The target is the general stress protein FMN-binding split barrel domain-containing protein from Rhodobacterales.

Target sequence: MKDHQTRTETAETFWKRMEDVTAGMLLTEAHDFVPMSHQVDPEAGMLWFITSKGTTAHKAAMEKRDSHFLVAERDAKIYAHVSGTLSEVNDPAKLDEIWSRVAAAWFEEGREDPDVRLIGLRPANAEIWFTDGGAKFLYEMAKSVTTDATPDLGSHEHLTF

Starting binder: SREELLKKYFTPERRKIAKSFAYQAAENLGAKKEDKKLYQAVAYFILDKMISILKSMGVIVNE

All structures and binding effects described here come from computational prediction, not laboratory measurement.

## Candidate 1

What do the binder changes Asn28Glu, Lys49Leu, Ile53Tyr and Leu54Met do? Asn28 makes a backbone hydrogen bond with target Arg74, Lys49 bonds to target His81 and Glu127, Ile53 nestles among target Phe33, His68, Leu70 and His81, and Leu54 grazes target Leu27.

They are predicted to be severely damaging, leaving no reliable binding pose. Leucine cannot keep lysine's hydrogen bond or salt bridge, which may contribute. The starting binder remains the running best.

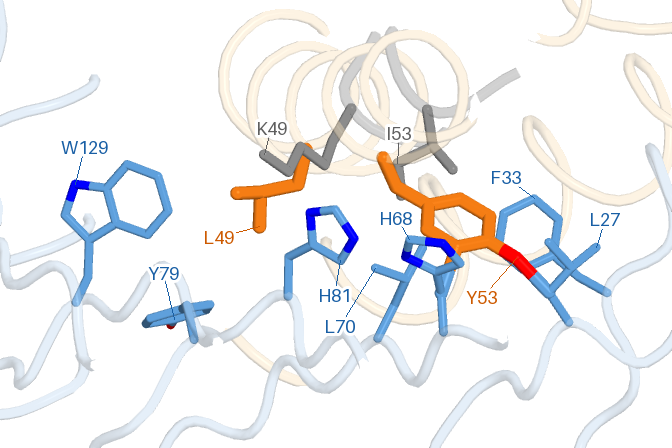
Ile53Tyr and Lys49Leu (old side chains gray, new orange) near target Phe33, Leu70 and His81 (blue). Throughout, dashed lines are the polar contacts of just the one model drawn; the text goes by what most predictions agree on, which may be fewer bonds.

## Candidate 2

How do Arg14Ser, Leu29Tyr, Lys49Leu and Met57Leu fare? Arg14 bonds to target Ala30's backbone, Leu29 contacts target Ala72, Glu73, Phe137 and Met141, and Met57 meets target Leu27.

The set is predicted to be very damaging and is dropped. No dependable complex emerges; crowding by tyrosine and losing Lys49's bonds are both plausible causes.

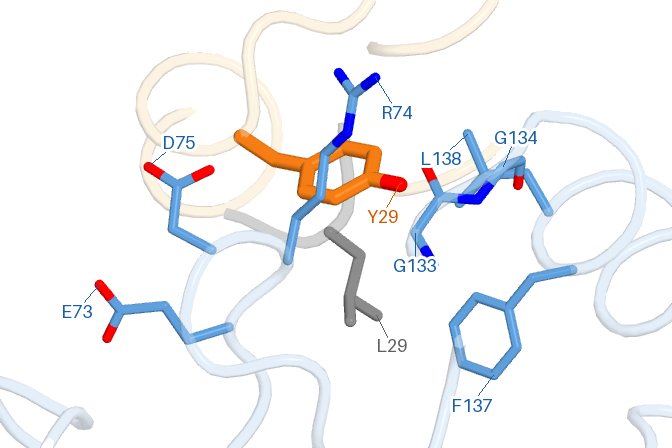
Leu29Tyr, overlaid on the earlier pose, near target Glu73 and Phe137.

## Candidate 3

What follows from Phe21Ile, Asn28Val, Gly30Gln and Phe45Tyr? Phe21 covers target Met25 and Leu70, Gly30 skims target Arg74, and Phe45's partners include target Tyr79, Met141 and Val145.

This combination is also predicted to be severely damaging and is discarded. The binder's placement becomes uncertain, perhaps because β-branched residues weaken its second helix or the adjoining loop needs glycine's flexibility.

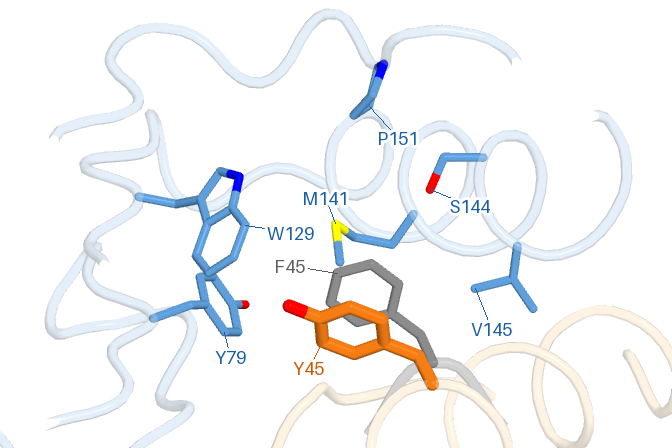
Phe45Tyr near target Tyr79, Met141 and Val145.

## Candidate 4

What about Arg14Asn, Phe21Met and Leu29Tyr, replacing partners of target Asp32, Met25 and Ala72, respectively?

Predicted to be highly damaging, they are left behind. No trustworthy pose explains why. Tyr29 recurs from candidate 2, making it a suspect, though it is not tested alone.

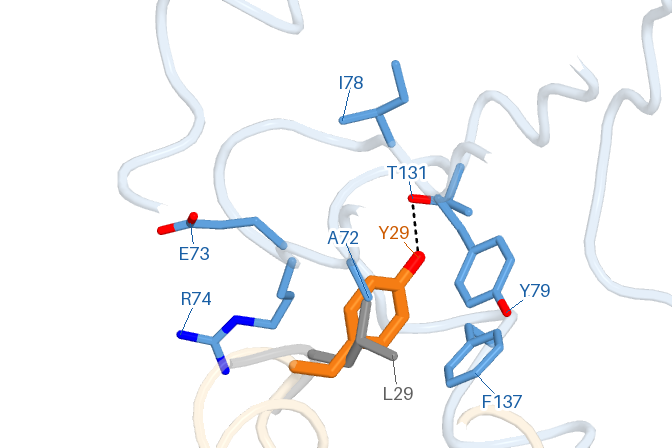
Leu29Tyr near target Ala72, Glu73 and Phe137.

## Candidate 5

What happens with Arg14Met, Phe21Leu and Leu29Ile at those same sites, plus Ala31Ile, where alanine brushes target Leu138?

The result is predicted to be severely damaging, so the running best stands. The binder finds no convincing position, suggesting that hydrophobic side chains also need a suitable shape.

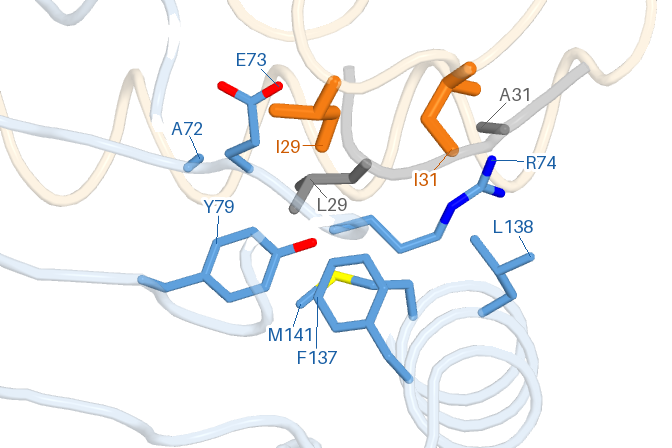
Leu29Ile and Ala31Ile near target Ala72, Leu138 and Met141.

## Candidate 6

How does the binder respond to Ala25Val, Ala31Gly and Phe45Leu? The alanines lightly touch target Ala72 and Leu138, while Phe45 spans target Tyr79 and Met141.

These changes are predicted to be very damaging and are not kept. The pose is unresolved, but leucine may underfill the ring's space, or valine may crowd target Ala72.

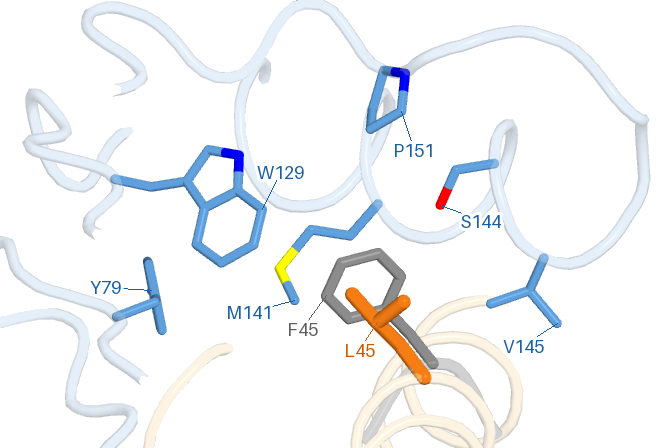
Phe45Leu near target Tyr79 and Met141.

## Candidate 7

What do Ile46Thr and Lys49Gln do, given that Ile46 rests on target Tyr79 and Lys49 pairs with target Glu127?

The pair is predicted to be severely damaging and is dropped. No reliable complex forms. Threonine offers less nonpolar surface and glutamine lacks lysine's charge; either could be responsible.

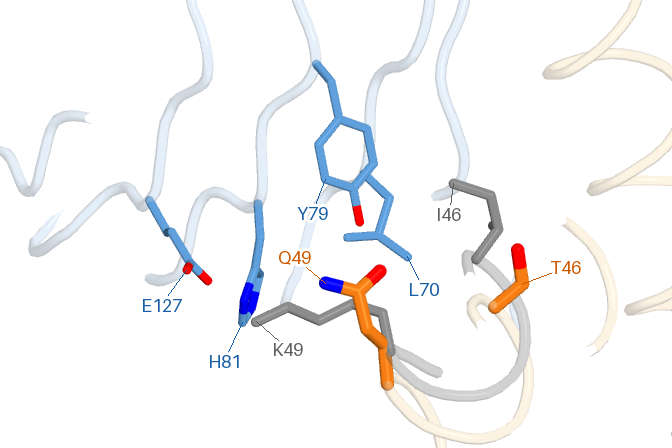
Lys49Gln and Ile46Thr, overlaid on the earlier pose, near target Tyr79, His81 and Glu127.

## Candidate 8

How do Ser20Ala, Phe21Trp, Asn28Arg and Val59Ser fare? Ser20 has no lasting partner, while the others meet target Met25 and Leu70, Arg74, and His31, respectively.

They are predicted to be advantageous, giving a new running best. Trp21 additionally reaches target Gly24, Arg28 adds a salt bridge to target Glu73, and Ser59 lies against target Ala30. The larger ring may cover the target's sheet better, and alanine may steady the helix, but their contributions cannot be separated.

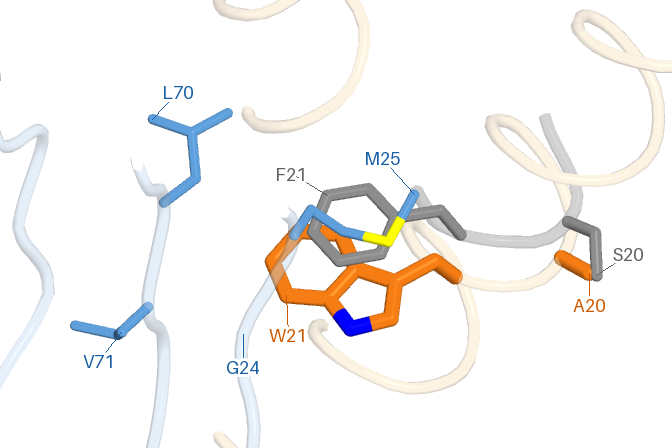
Phe21Trp and Ser20Ala with target Gly24, Met25 and Leu70.

## Candidate 9

What follows from Arg28Asn, Gln40Glu and Ile46Phe? Arg28 pairs with target Glu73, Gln40 lacks a regular partner, and Ile46 now only grazes target Tyr79.

This set is predicted to be advantageous and is carried forward. Asn28 gives up the salt bridge but retains the backbone bond, while Phe46 contacts target Ala72, Tyr79 and Met141. Its ring plausibly fills a gap between the target's sheet and helix.

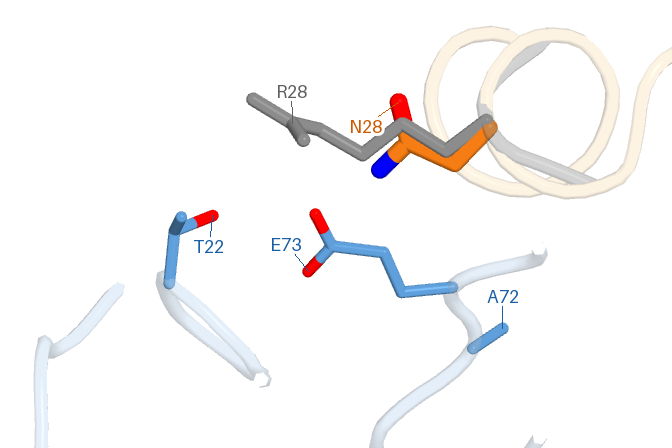
Arg28Asn near target Ala72 and Glu73.

## Candidate 10

What about Arg14Gln and Glu34Asp? Arg14 now forms a salt bridge with target Asp32, whereas Glu34 makes no consistent contact.

The pair, predicted to be advantageous, joins the running best. Gln14 bonds to target His31's backbone and leans on target Phe33, as Phe10 now does. Binder Arg2 gains a bond to target Val145's backbone. These additions may outweigh the lost salt bridge and some lost Phe45 packing.

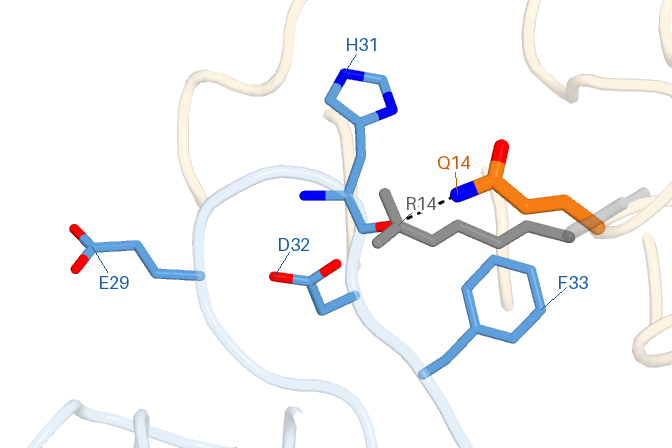
Arg14Gln near target His31, Asp32 and Phe33.

## Candidate 11

What do Tyr9Gln, Phe10Gln and Ala31Ser do? Tyr9 has no stable target partner, Phe10 lies against target Phe33, and Ala31 skims target Leu138.

They are predicted to be severely damaging and are discarded. No credible pose remains; removing the aromatic rings may uncover target Phe33 or loosen the binder's own fold.

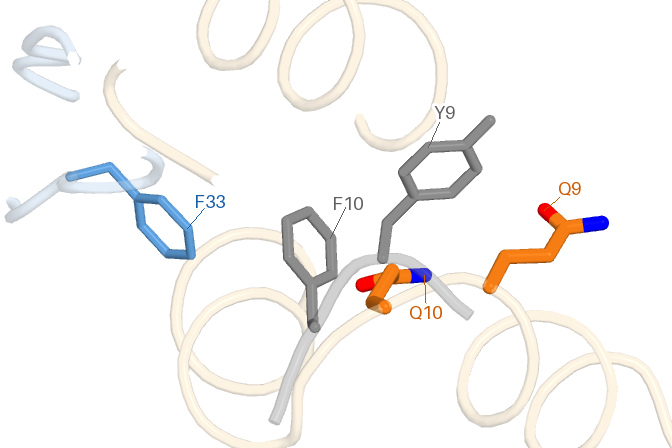
Phe10Gln and Tyr9Gln, overlaid on the earlier pose, with target Phe33.

## Candidate 12

How do Met50Phe, Met57Gln, Ser59Ala and Asn62Val fare? Met50 covers target Met25, Leu27 and Phe33, and Met57 spans target Leu27 to Glu29 and His68. Ser59 brushes target Ala30, and Asn62 is unengaged.

Together they are predicted to be very damaging, leaving the running best unchanged. Phe50 adds target Leu70, but Gln57 keeps only faint contacts. Polar glutamine probably substitutes poorly for methionine here.

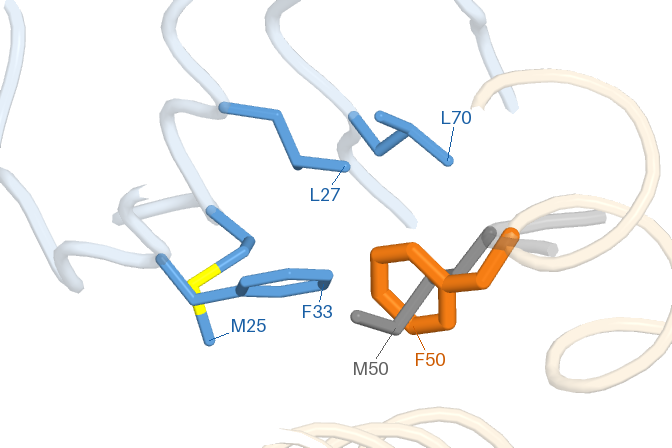
Met50Phe near target Met25, Leu27, Phe33 and Leu70.

## Candidate 13

What happens with Lys19Tyr, Glu27Asp and Ser59Val, when only Ser59 touches the target, lightly at Ala30?

The trio is predicted to be damaging and is dropped. Val59 meets target His31, but binder Arg2 and Ile17 release target Val145 and Pro35, respectively. Those losses may outweigh the local gain.

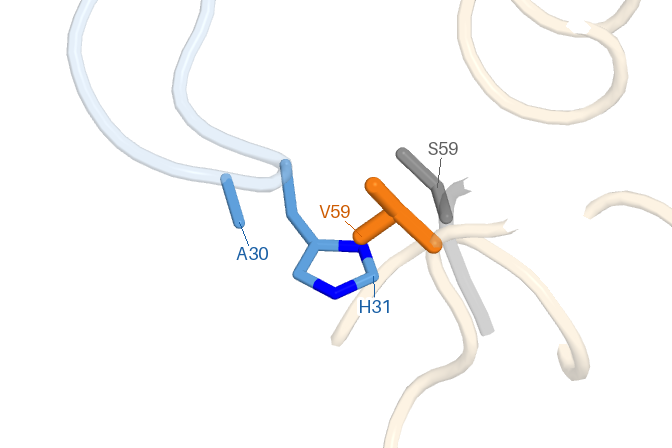
Ser59Val near target Ala30 and His31.

## Candidate 14

What follows from Arg2His, Ile17Tyr, Leu29Phe and Met50Trp? The original residues' partners include target Val145, Pro35, Met141 and Leu27, respectively.

These changes are predicted to be highly damaging and are not kept. His2 disengages, Tyr17 merely grazes target Phe33, Phe29 trades target Met141 for Arg74 and Phe137, and Trp50 adds target Leu70. The extra bulk may push the surfaces out of register.

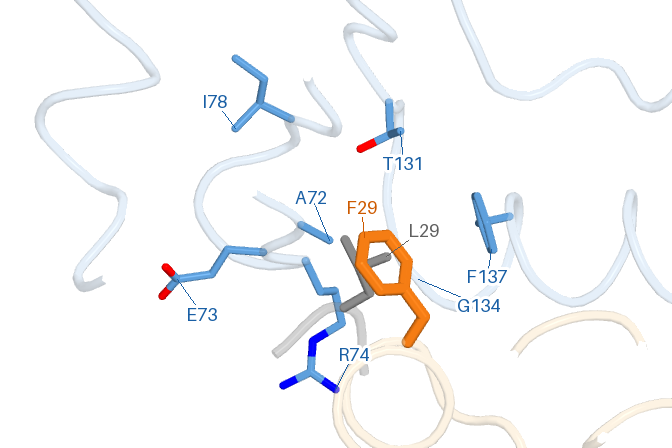
Leu29Phe near target Ala72, Arg74 and Phe137.

## Candidate 15

What about Met50Leu, Ser59Val and Ile60Val? Met50 sits on target Met25, Leu27 and Phe33, while the other two skim target Ala30 and His31.

The set is predicted to be damaging, so the running best holds. Although the binder's tail engages target His31 more closely, Leu50 exchanges target Met25 and Phe33 for Leu70. Methionine's flexible, unbranched shape may fit better than leucine or a ring.

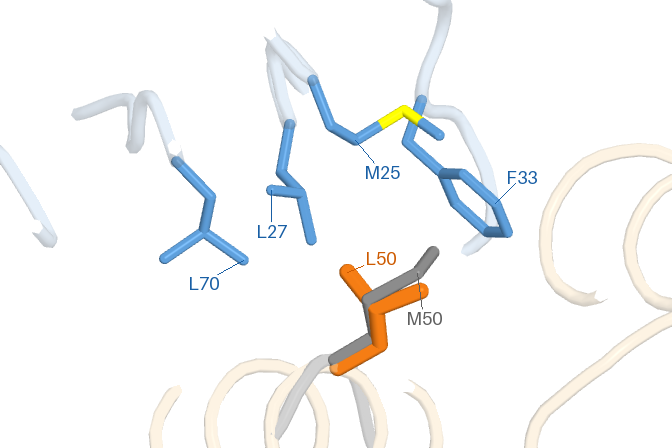
Met50Leu near target Met25, Leu27, Phe33 and Leu70.

## Candidate 16

How do Tyr9Asp, Ala25Leu, Ala31Lys and Ile60Ala fare? Tyr9 has no persistent contact, and the others brush target Ala72, Leu138 and His31, respectively.

Predicted to be severely damaging, they are discarded. The binder cannot be placed reliably; perhaps the alanine sites lack room, or Tyr9 supports the fold.

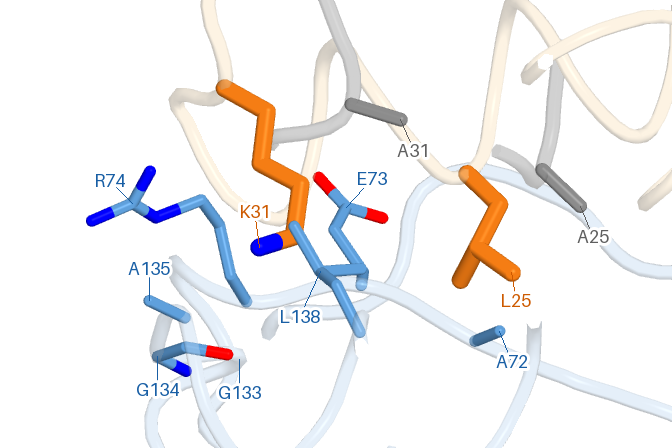
Ala25Leu and Ala31Lys, overlaid on the earlier pose, near target Ala72 and Leu138.

## Candidate 17

What do Gln14Glu, Phe45Tyr, Met50Leu and Ile60Val do? Gln14 bonds to target His31, which Ile60 grazes, Phe45 contacts target Tyr79 and Met141, and Met50 covers the patch around target Leu27.

They are predicted to be damaging and are left behind. Glu14 and Tyr45 hydrogen-bond to target His31 and Tyr79, respectively, but Leu50 retains only target Leu27. The new bonds apparently fail to offset lost packing.

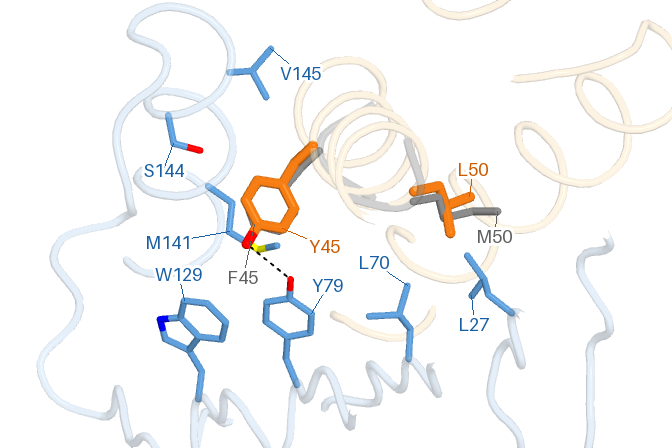
Phe45Tyr and Met50Leu near target Leu27, Tyr79 and Met141.

## Candidate 18

What happens with Glu27Asp and Tyr44Asn, where Glu27 lacks a steady partner and Tyr44 rests on target Val145?

This pair is predicted to be damaging and is dropped. Asn44 scarcely reaches target Val145. Losing the ring may matter, as may aspartate's weaker preference for helices.

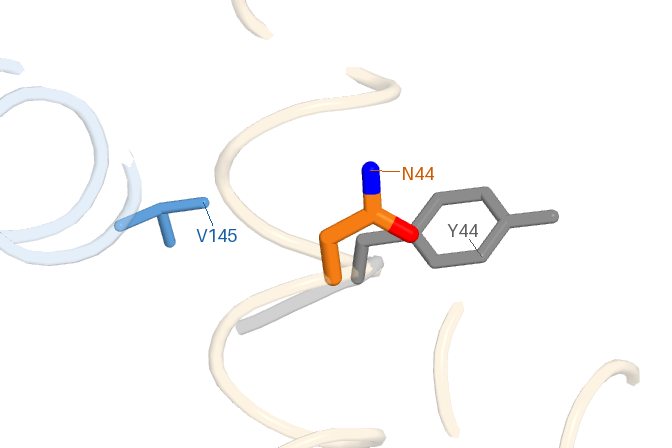
Tyr44Asn near target Val145.

## Candidate 19

How do Glu27Asp and Ser59Val fare without candidate 13's Lys19Tyr? Again, only Ser59 starts out touching the target, at Ala30.

They are still predicted to be damaging and are not kept. Val59 meets target His31, and the same Arg2 and Ile17 contacts disappear, so the decline does not require Lys19Tyr. Either remaining change could cause it.

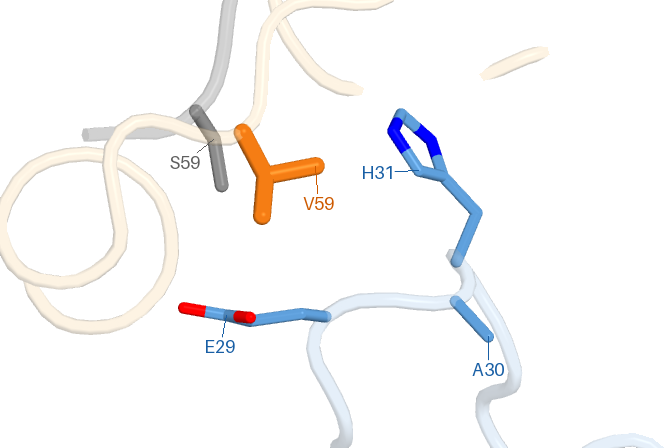
Ser59Val near target Glu29, Ala30 and His31.

## What the target wants

Candidate 10 is the overall best, predicted to be far better than the start. It carries Arg14Gln, Ser20Ala, Phe21Trp, Glu34Asp, Gln40Glu, Ile46Phe and Val59Ser.

Final binder: SREELLKKYFTPEQRKIAKAWAYQAAENLGAKKDDKKLYEAVAYFFLDKMISILKSMGSIVNE

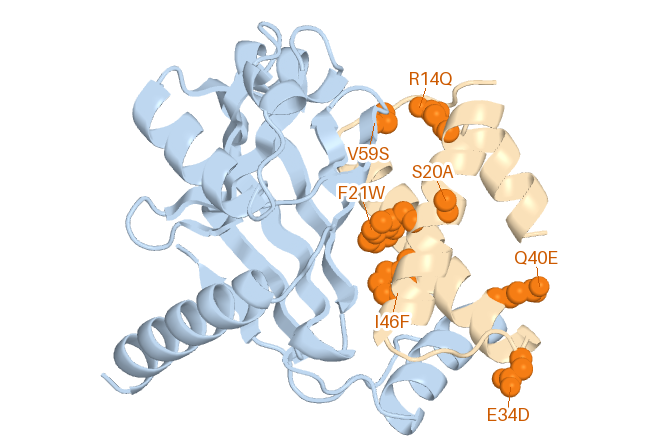
The final complex, with the target pale blue, the binder pale orange and changed side chains as orange spheres.

The predictions favor a fitted hydrophobic face, though every preference is inferred from grouped changes. Aromatic rings suit binder position 21 over target Met25 and Leu70, positions 45 and 46 against target Tyr79 and Met141, position 10 by target Phe33, and position 44 by target Val145. Flexible methionines at 50 and 57 cover target Leu27, with aliphatic Leu29 and Ile53 extending the face.

Favored polar links join binder Lys49 to target His81 and Glu127, and binder Gln14, Asn28 and Arg2 to the target backbone at His31, Arg74 and Val145. The predictions discourage combinations that remove Lys49's charge, put rings at 29 or 50, enlarge Ala25 or Ala31, shorten Glu27, or replace hydrophobic contacts with polar amides.